Interviewer: How can a small helical protein grip a surface where aromatic rings lie among both positive and negative charges? That is the problem posed by this site on a bleomycin resistance protein from Bacteroidota.

The target sequence: MLTAVNPKLPMRKAAITKRYYIEQLGFSLLSDYGKYLIFGKDEVEIHFFEFKDLDPHENYGQVYLRTDDIDGLYQSFLSSGVAIHPSAPLQTKPWGQREFSLLDPDYNLLTFGQAVV

The starting 92-residue minibinder: MSERERRLERAVRKVLRALDFLFREGISSSEAQDVLLEALSALASFFEGREEIAEYFKQAVRDLAKNPTQSNRLYLENEVNSLIDAARKAVA

This is the structural model for those sequences.
């Protein structure tokens, strides 16, 4: 029985990632090993590994995060000054999925989704 | 496997091949865009909102062609996969 999966995403500078995920996205820093960070929020964990030479314009890092209250999450992000991906505002798609996306400081794509049917 | 499930699997494979074709040919290829949009329309037939789904992806492909950044490509792929996932749940 598999019990969990945790995304691992690249970061160029741990200090920038810590500031963004803690102060803007409301994650808690669970562990800091310098070149490897572990963040938690609610029931999810996201890990980061250092990749100083990452070209953010060629980053393929992405996660899809499911939530049971996407409207509340979206509003909390806006209140914290989070920039939403301009092509991906909060919208209910015609196939019944309510979604929005953002880019973190290293251009990892985070998509948040909730089925509304 | 039911006939509805077989139709779904064919539609999904067609969409995935068409998406692959678009990224190989280039985002601005009108032929590749039309192939993808036709495949997505067939997949959308599993939903009541077929016309709205078709219009959404027509605009999404247009937007990507206008600004073909890596993050916008990933977003289009994410949206196609979101539709596929919804279609599988609707048939299941």
């Amino acid at each position: 029985m598999l019990t969990a999966v945790n995304p691992k995403l690249p970061m160029r500078k741990a200090a920038i990632t810590k500031r963004y995920y803690i102060e803007q996205l409301g994650f808690s820093l669970l562990s800091d090993y310098g070149k490897y960070l572990i963040f938690g929020k609610d029931e999810v964990e996201i890990h980061f590994f250092e990749f100083k030479d990452l070209d953010p314009h060629e980053n393929y890092g992405q996660v899809y995060l499911r939530t049971d209250d996407i409207d509340g999450l979206y509003q909390s992000f806006l209140s914290s000054g989070v920039a939403i991906h301009p092509s991906a505002p909060l919208q209910t798609k015609p196939w019944g999925q309510r979604e929005f996306s953002l880019l973190d400081p290293d251009y990892n794509l985070l998509t948040f989704g909730q089925a509304v049917v | 496997m039911s006939e509805r499930e077989r139709r779904l699997e064919r539609a999904v494979r067609k969409v995935l091949r068409a998406l692959d074709f678009l990224f190989r040919e280039g985002i601005s290829s009108s032929e590749a865009q039309d192939v993808l949009l036709e495949a997505l329309s067939a997949l959308a037939s599993f939903f009541e909102g077929r016309e709205e789904i078709a219009e959404y992806f027509k605009q999404a492909v247009r937007d990507l062609a206008k600004n073909p950044t890596q993050s916008n490509r990933l977003y289009l792929e994410n949206e196609v996969n979101s539709l596929i996932d919804a279609a599988r749940k609707a048939v299941a």

Designer: It needs nonpolar packing interleaved with polar partners. Initially, the binder's helix 4 crosses the target's strands, while helix 3 and a loop help surround the target's Trp95. All structures and binding outcomes here are computed predictions, not measurements.

Interviewer: How does the L74E/L83A variant stack up against the starting design?

Designer: Behind it in predicted binding. Both helix 4 positions keep their target partners, Tyr60 and Trp95 respectively, but a charged glutamate and a short alanine probably cover those rings less well than leucines.

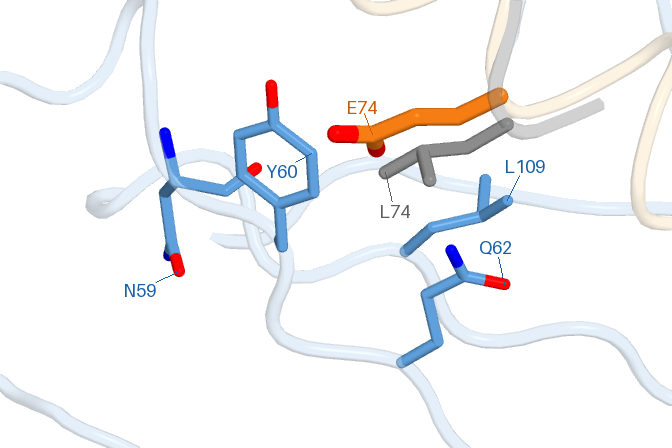
L74E near target Tyr60 and Leu109, with the old side chain gray, the new orange and target residues blue. The close-ups each come from a single predicted structure, whose polar contacts are dashed; some don't hold up in repeat predictions, and the text doesn't count them.

Interviewer: Does binding survive N78S/E79Q intact?

Designer: Yes, it is predicted to improve, making this the running best. Binder Ser78 gives up asparagine's hydrogen bond to target Thr111. Binder Gln79 trades a salt bridge with target Lys93 for hydrogen bonds to both Lys93 and Glu99, removing a negative charge near that glutamate. Either replacement could be responsible.

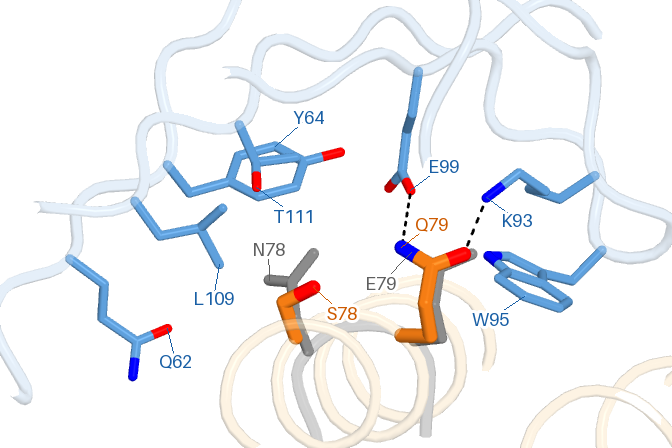
N78S/E79Q with target Lys93, Glu99 and Thr111.

Interviewer: Is the Q70D/L74Y variant going to bind worse?

Designer: Yes, far worse in the prediction. At the start of helix 4, Asp70 retains target His57 but loses Glu58, Asn59 and Tyr60. Binder Tyr74 gains a hydrogen bond to the His57 backbone but leaves target Leu109. The lost packing may outweigh that bond.

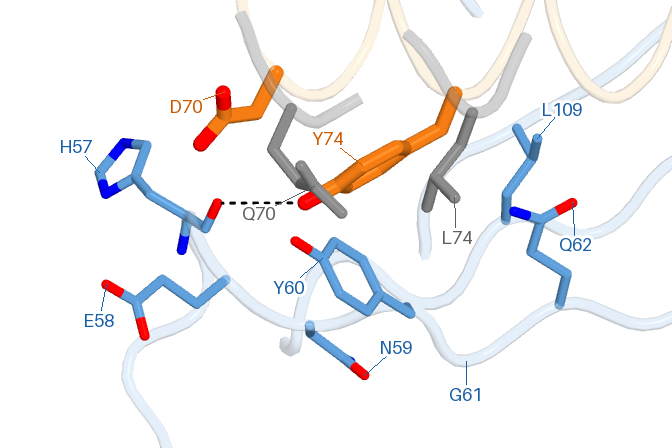
Q70D/L74Y with target His57, Tyr60 and Leu109.

Interviewer: Could you say whether I53F/L74R is favourable for binding?

Designer: No, it is predicted to be strongly unfavourable, with no reliable placement. Binder Ile53 in helix 3 normally rests against target Pro94 and Trp95, and binder Leu74 against Tyr60 and Leu109. Added bulk and charge may disturb both patches.

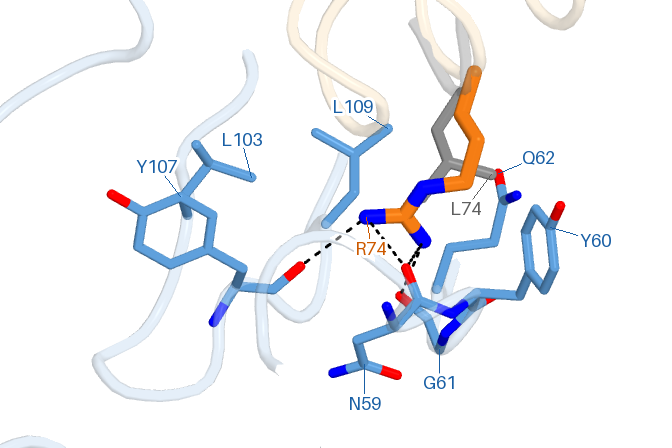
L74R with target Tyr60, Tyr107 and Leu109.

Interviewer: What is the net effect of Q79E/A90V?

Designer: Essentially none on predicted binding, so the running best stays. Binder Glu79 regains its salt bridge to target Lys93, binder Ser78 hydrogen-bonds to target Thr111, and position 90 makes no lasting contact. This reversal suggests that N78S mattered more to the earlier gain.

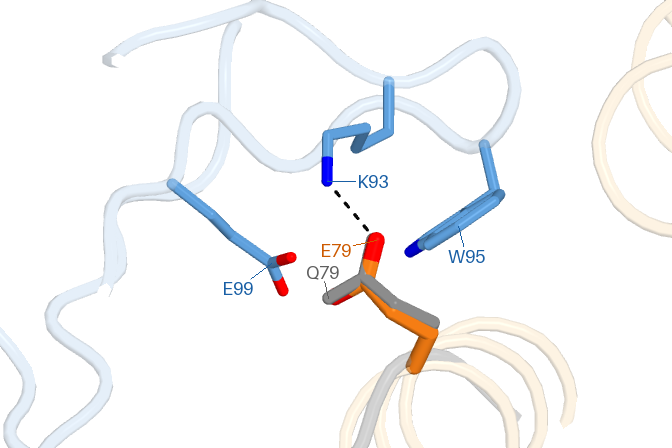
Q79E with target Lys93, Trp95 and Glu99.

Interviewer: How does I53V/L74V/Y75R/L83Q compare with the running best?

Designer: Far behind in predicted binding, and its docking is uncertain. Three nonpolar binder contacts shrink or turn polar. Binder Tyr75, which hydrogen-bonds to target Lys93, becomes an arginine that might repel that lysine.

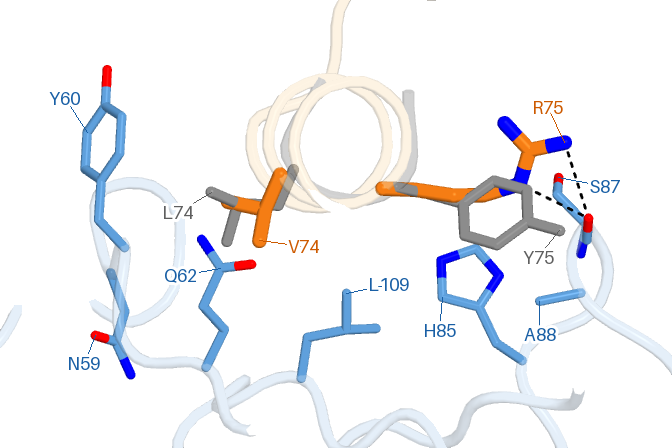
L74V/Y75R with target Tyr60, Ser87 and Ala88.

Interviewer: Does binding survive Y56L/S78D/Q79W/L83Q?

Designer: No, it is expected to weaken sharply, and no dependable arrangement emerges. Binder Tyr56 and Gln79 both hydrogen-bond to target Lys93 in the running best. Neither leucine nor tryptophan offers an equivalent acceptor, though the other replacements may also contribute.

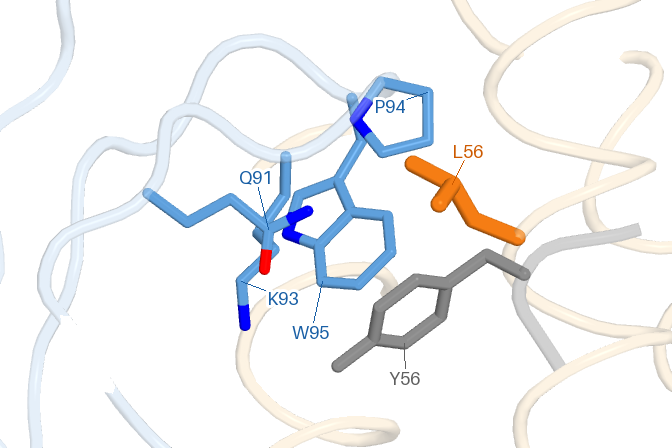
Y56L laid onto the earlier design's pose, near target Lys93 and Trp95.

Interviewer: Will the L74T/K89Y variant bind worse?

Designer: Yes, worse as modelled. Binder Thr74 touches target Gln62 and Leu109 but no longer Tyr60. Late in helix 4, Tyr89 removes a positive charge near target Arg66 yet only grazes it, probably too little compensation.

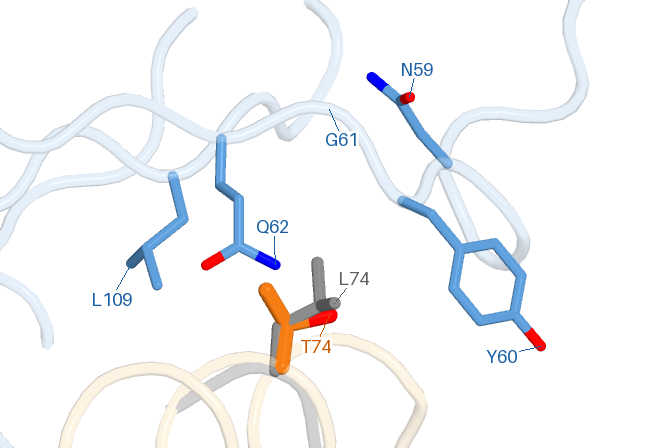
L74T with target Tyr60, Gln62 and Leu109.

Interviewer: Is F47M/E52M/Y56D/L74Y a favourable change?

Designer: No, predicted binding falls steeply, with no trustworthy pose. The binder's loop residue Phe47 and helix 3 residue Tyr56 normally flank target Trp95, while binder Glu52 meets Pro94. Removing two rings plausibly opens that enclosure.

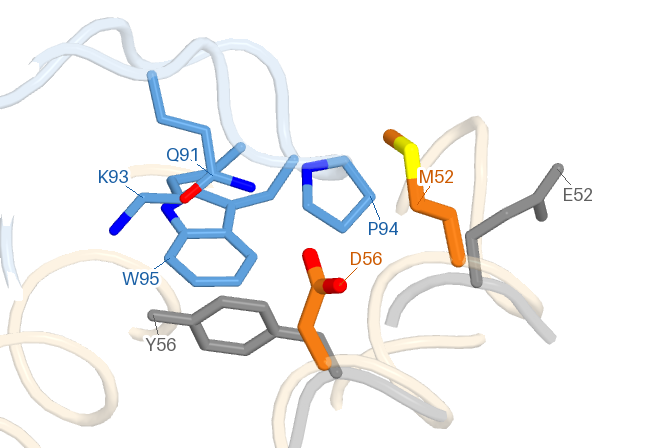
E52M/Y56D laid onto the earlier design's pose, near target Pro94 and Trp95.

Interviewer: What is the net effect of Y56L/Y75L/S78V/S82I?

Designer: A large loss in predicted binding. Both binder leucines still pack but lose the tyrosines' hydrogen bonds to target Lys93. Binder Ile82 loses serine's bonds to target Trp95 and Glu99, and binder Val78 hardly reaches the surface. Packing alone seems a poor substitute for these hydroxyls.

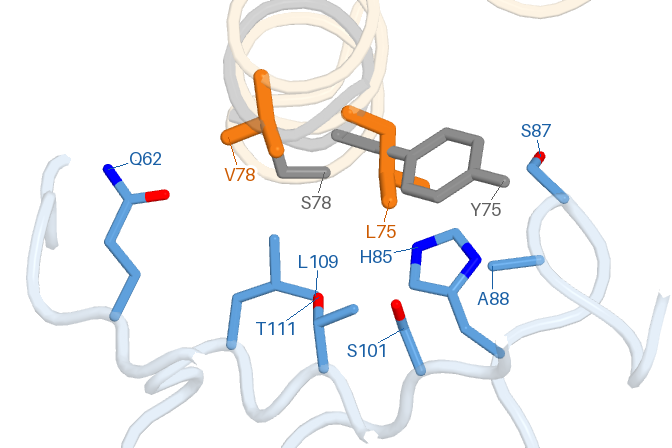
Y75L/S78V with target Gln62, His85 and Ala88.

Interviewer: How does L74N/S82I stack up against the running best?

Designer: Far behind, according to the prediction, which leaves the binder's position unresolved. A polar amide replaces the leucine against target Tyr60, and a hydrocarbon replaces the hydroxyl beside target Glu99. Both could be chemical mismatches.

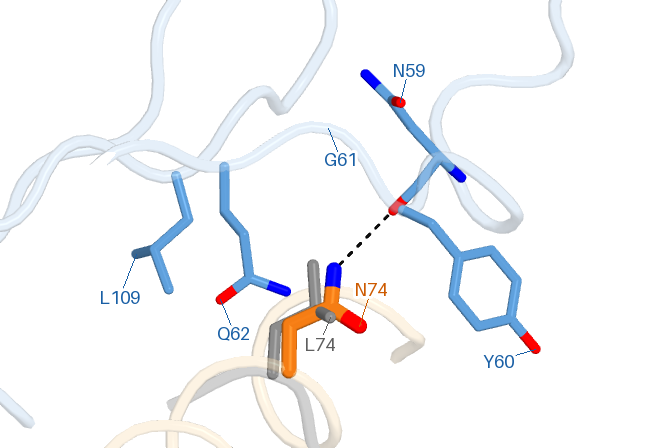
L74N with target Tyr60 and Leu109.

Interviewer: Does binding come through S82F/L83F intact?

Designer: No, modelled binding weakens greatly, without a convincing complex. Both original binder residues lie against target Trp95, where two added rings may not fit. Phenylalanine also cannot make serine's hydrogen bonds.

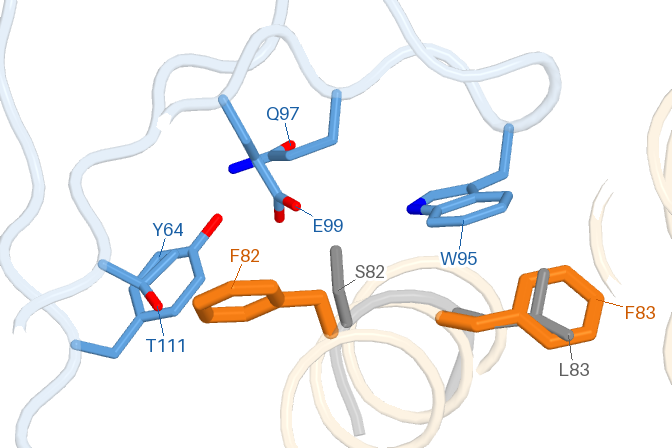
S82F/L83F laid onto the earlier design's pose, near target Trp95 and Glu99.

Interviewer: Is L74I/A86I going to bind worse?

Designer: Yes, it is predicted to be far worse. Binder Ile74 still meets target Tyr60 and Leu109, and binder Ile86 still meets Trp95. Elsewhere some contacts appear and others vanish, so they do not readily explain a loss this large.

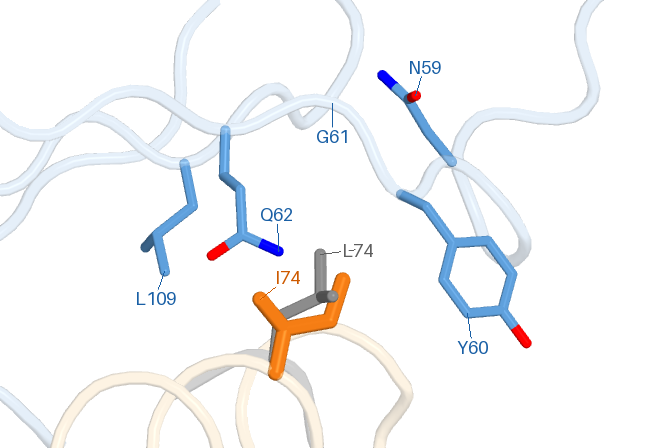
L74I with target Tyr60 and Leu109.

Interviewer: Could you say whether L74K/S78D is favourable?

Designer: No, strongly unfavourable for computed binding. Binder Lys74 gains hydrogen bonds to the target backbone at Asn59, Gly61 and Tyr107. Binder Asp78 bonds to target Thr111 but sits near the negative Glu99. Repulsion and the cost of stripping water from charges may outweigh the new bonds.

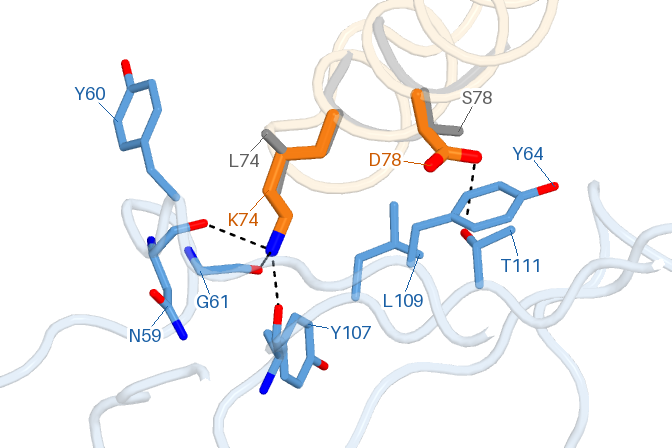
L74K/S78D with target Asn59, Gly61, Tyr107 and Thr111.

Interviewer: What is the net effect of Q70V/E77Q/D85R/A86T?

Designer: A gain in predicted binding, so this becomes the running best. Binder Val70 keeps packing against target Glu58 and Tyr60, and the binder's Arg73 gains a hydrogen bond to Tyr60. Binder Gln77 makes no steady contact, while Thr86 stays against target Trp95. Binder Arg85 rests against target Arg66, trading a salt bridge for like charges, which would ordinarily seem costly. The contacts do not clearly explain the gain, and no single replacement can be credited.

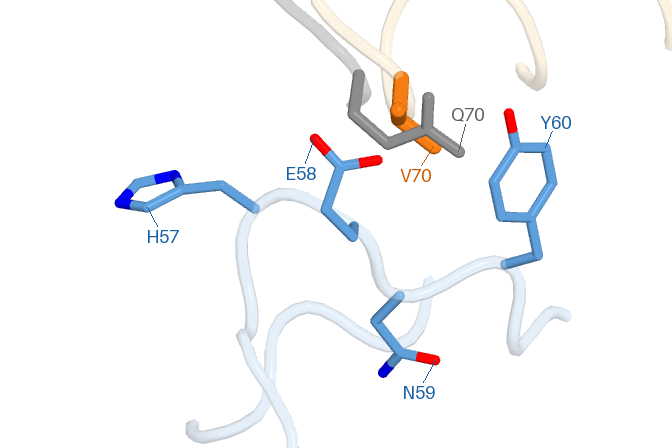
Q70V with target Glu58 and Tyr60.

Interviewer: How does F47Y/V70E/Y75W/L83I compare with that running best?

Designer: Far behind in predicted binding, with no settled placement. Binder Glu70 might repel target Glu58, and binder Trp75 lacks the hydroxyl that bonds to target Lys93. The other two replacements could disturb the fit around target Trp95.

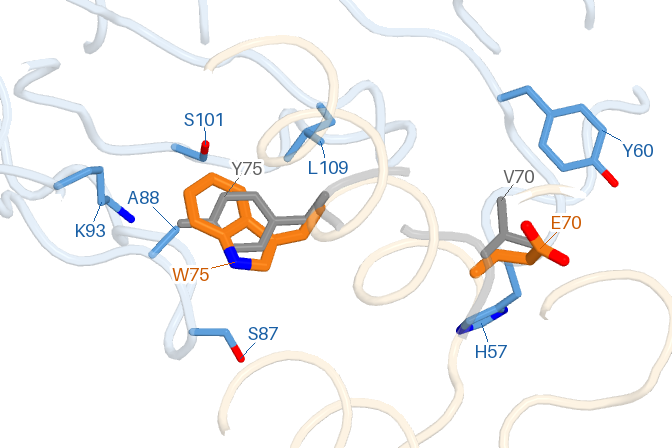
V70E/Y75W with target Tyr60, Ala88 and Lys93.

Interviewer: Does binding survive F47A/I53L/L83I/R85G intact?

Designer: No, it is predicted to weaken severely, and the pose is uncertain. Three binder side chains around target Trp95 shrink or change shape. Glycine removes the side chain against target Arg66 and may also loosen helix 4.

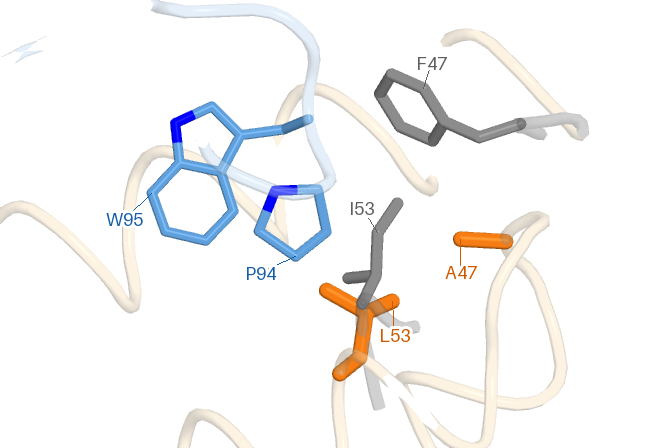
F47A/I53L with target Pro94 and Trp95.

Interviewer: Will F47Y/S71Q/Y75F/L83R bind worse?

Designer: Yes, far worse as computed, with no reliable docking. Binder Phe75 cannot hydrogen-bond to target Lys93, and glutamine may crowd the spot where binder Ser71 meets target Leu103. The other replacements add polarity and charge where the binder encloses target Trp95.

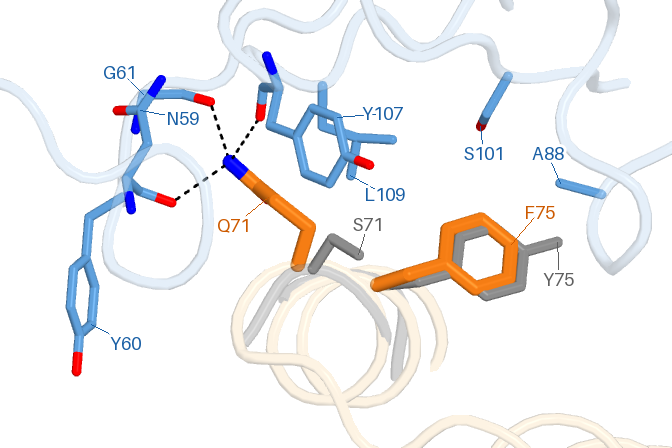
S71Q/Y75F with target Tyr60, Ala88 and Leu109.

Interviewer: Which design comes out best overall?

Designer: The one carrying N78S/E79Q and Q70V/E77Q/D85R/A86T. It is predicted to bind far better than the start, with a confidently modelled interface.

Its sequence: MSERERRLERAVRKVLRALDFLFREGISSSEAQDVLLEALSALASFFEGREEIAEYFKQAVRDLAKNPTVSNRLYLQSQVNSLIRTARKAVA

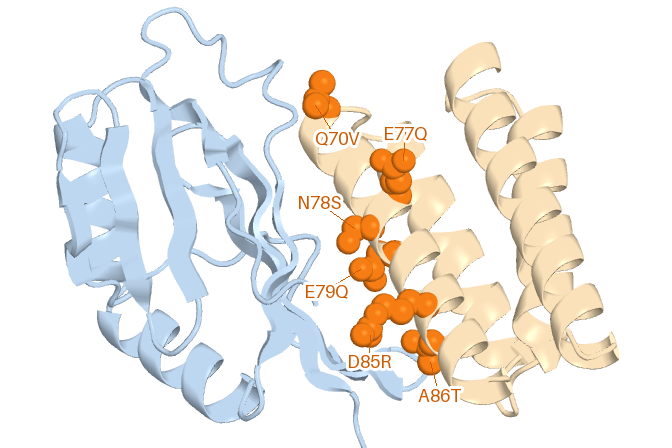
The final complex, with the target pale blue, the binder pale orange and side chains differing from the start as orange spheres.

Interviewer: What does this target want from a binder?

Designer: The predictions favour a nonpolar enclosure for target Trp95, built from binder Phe47, Ile53, Tyr56, Phe57 and Leu83. Beside it they favour hydroxyls: binder Tyr56 and Tyr75 for target Lys93, and a small Ser82 for target Trp95 and Glu99. Binder position 79 accepts glutamine or glutamate, with serine at 78.

At target Tyr60, they favour packing from binder Val70 and Leu74, with a hydrogen bond from Arg73. Every variant replacing Leu74 or Leu83 fares worse, although each carries other edits too, so the individual costs are inferred. The predictions argue against crowding or thinning the enclosure around Trp95, putting charge on those leucine positions, or trading the hydrogen-bonding hydroxyls for hydrocarbon.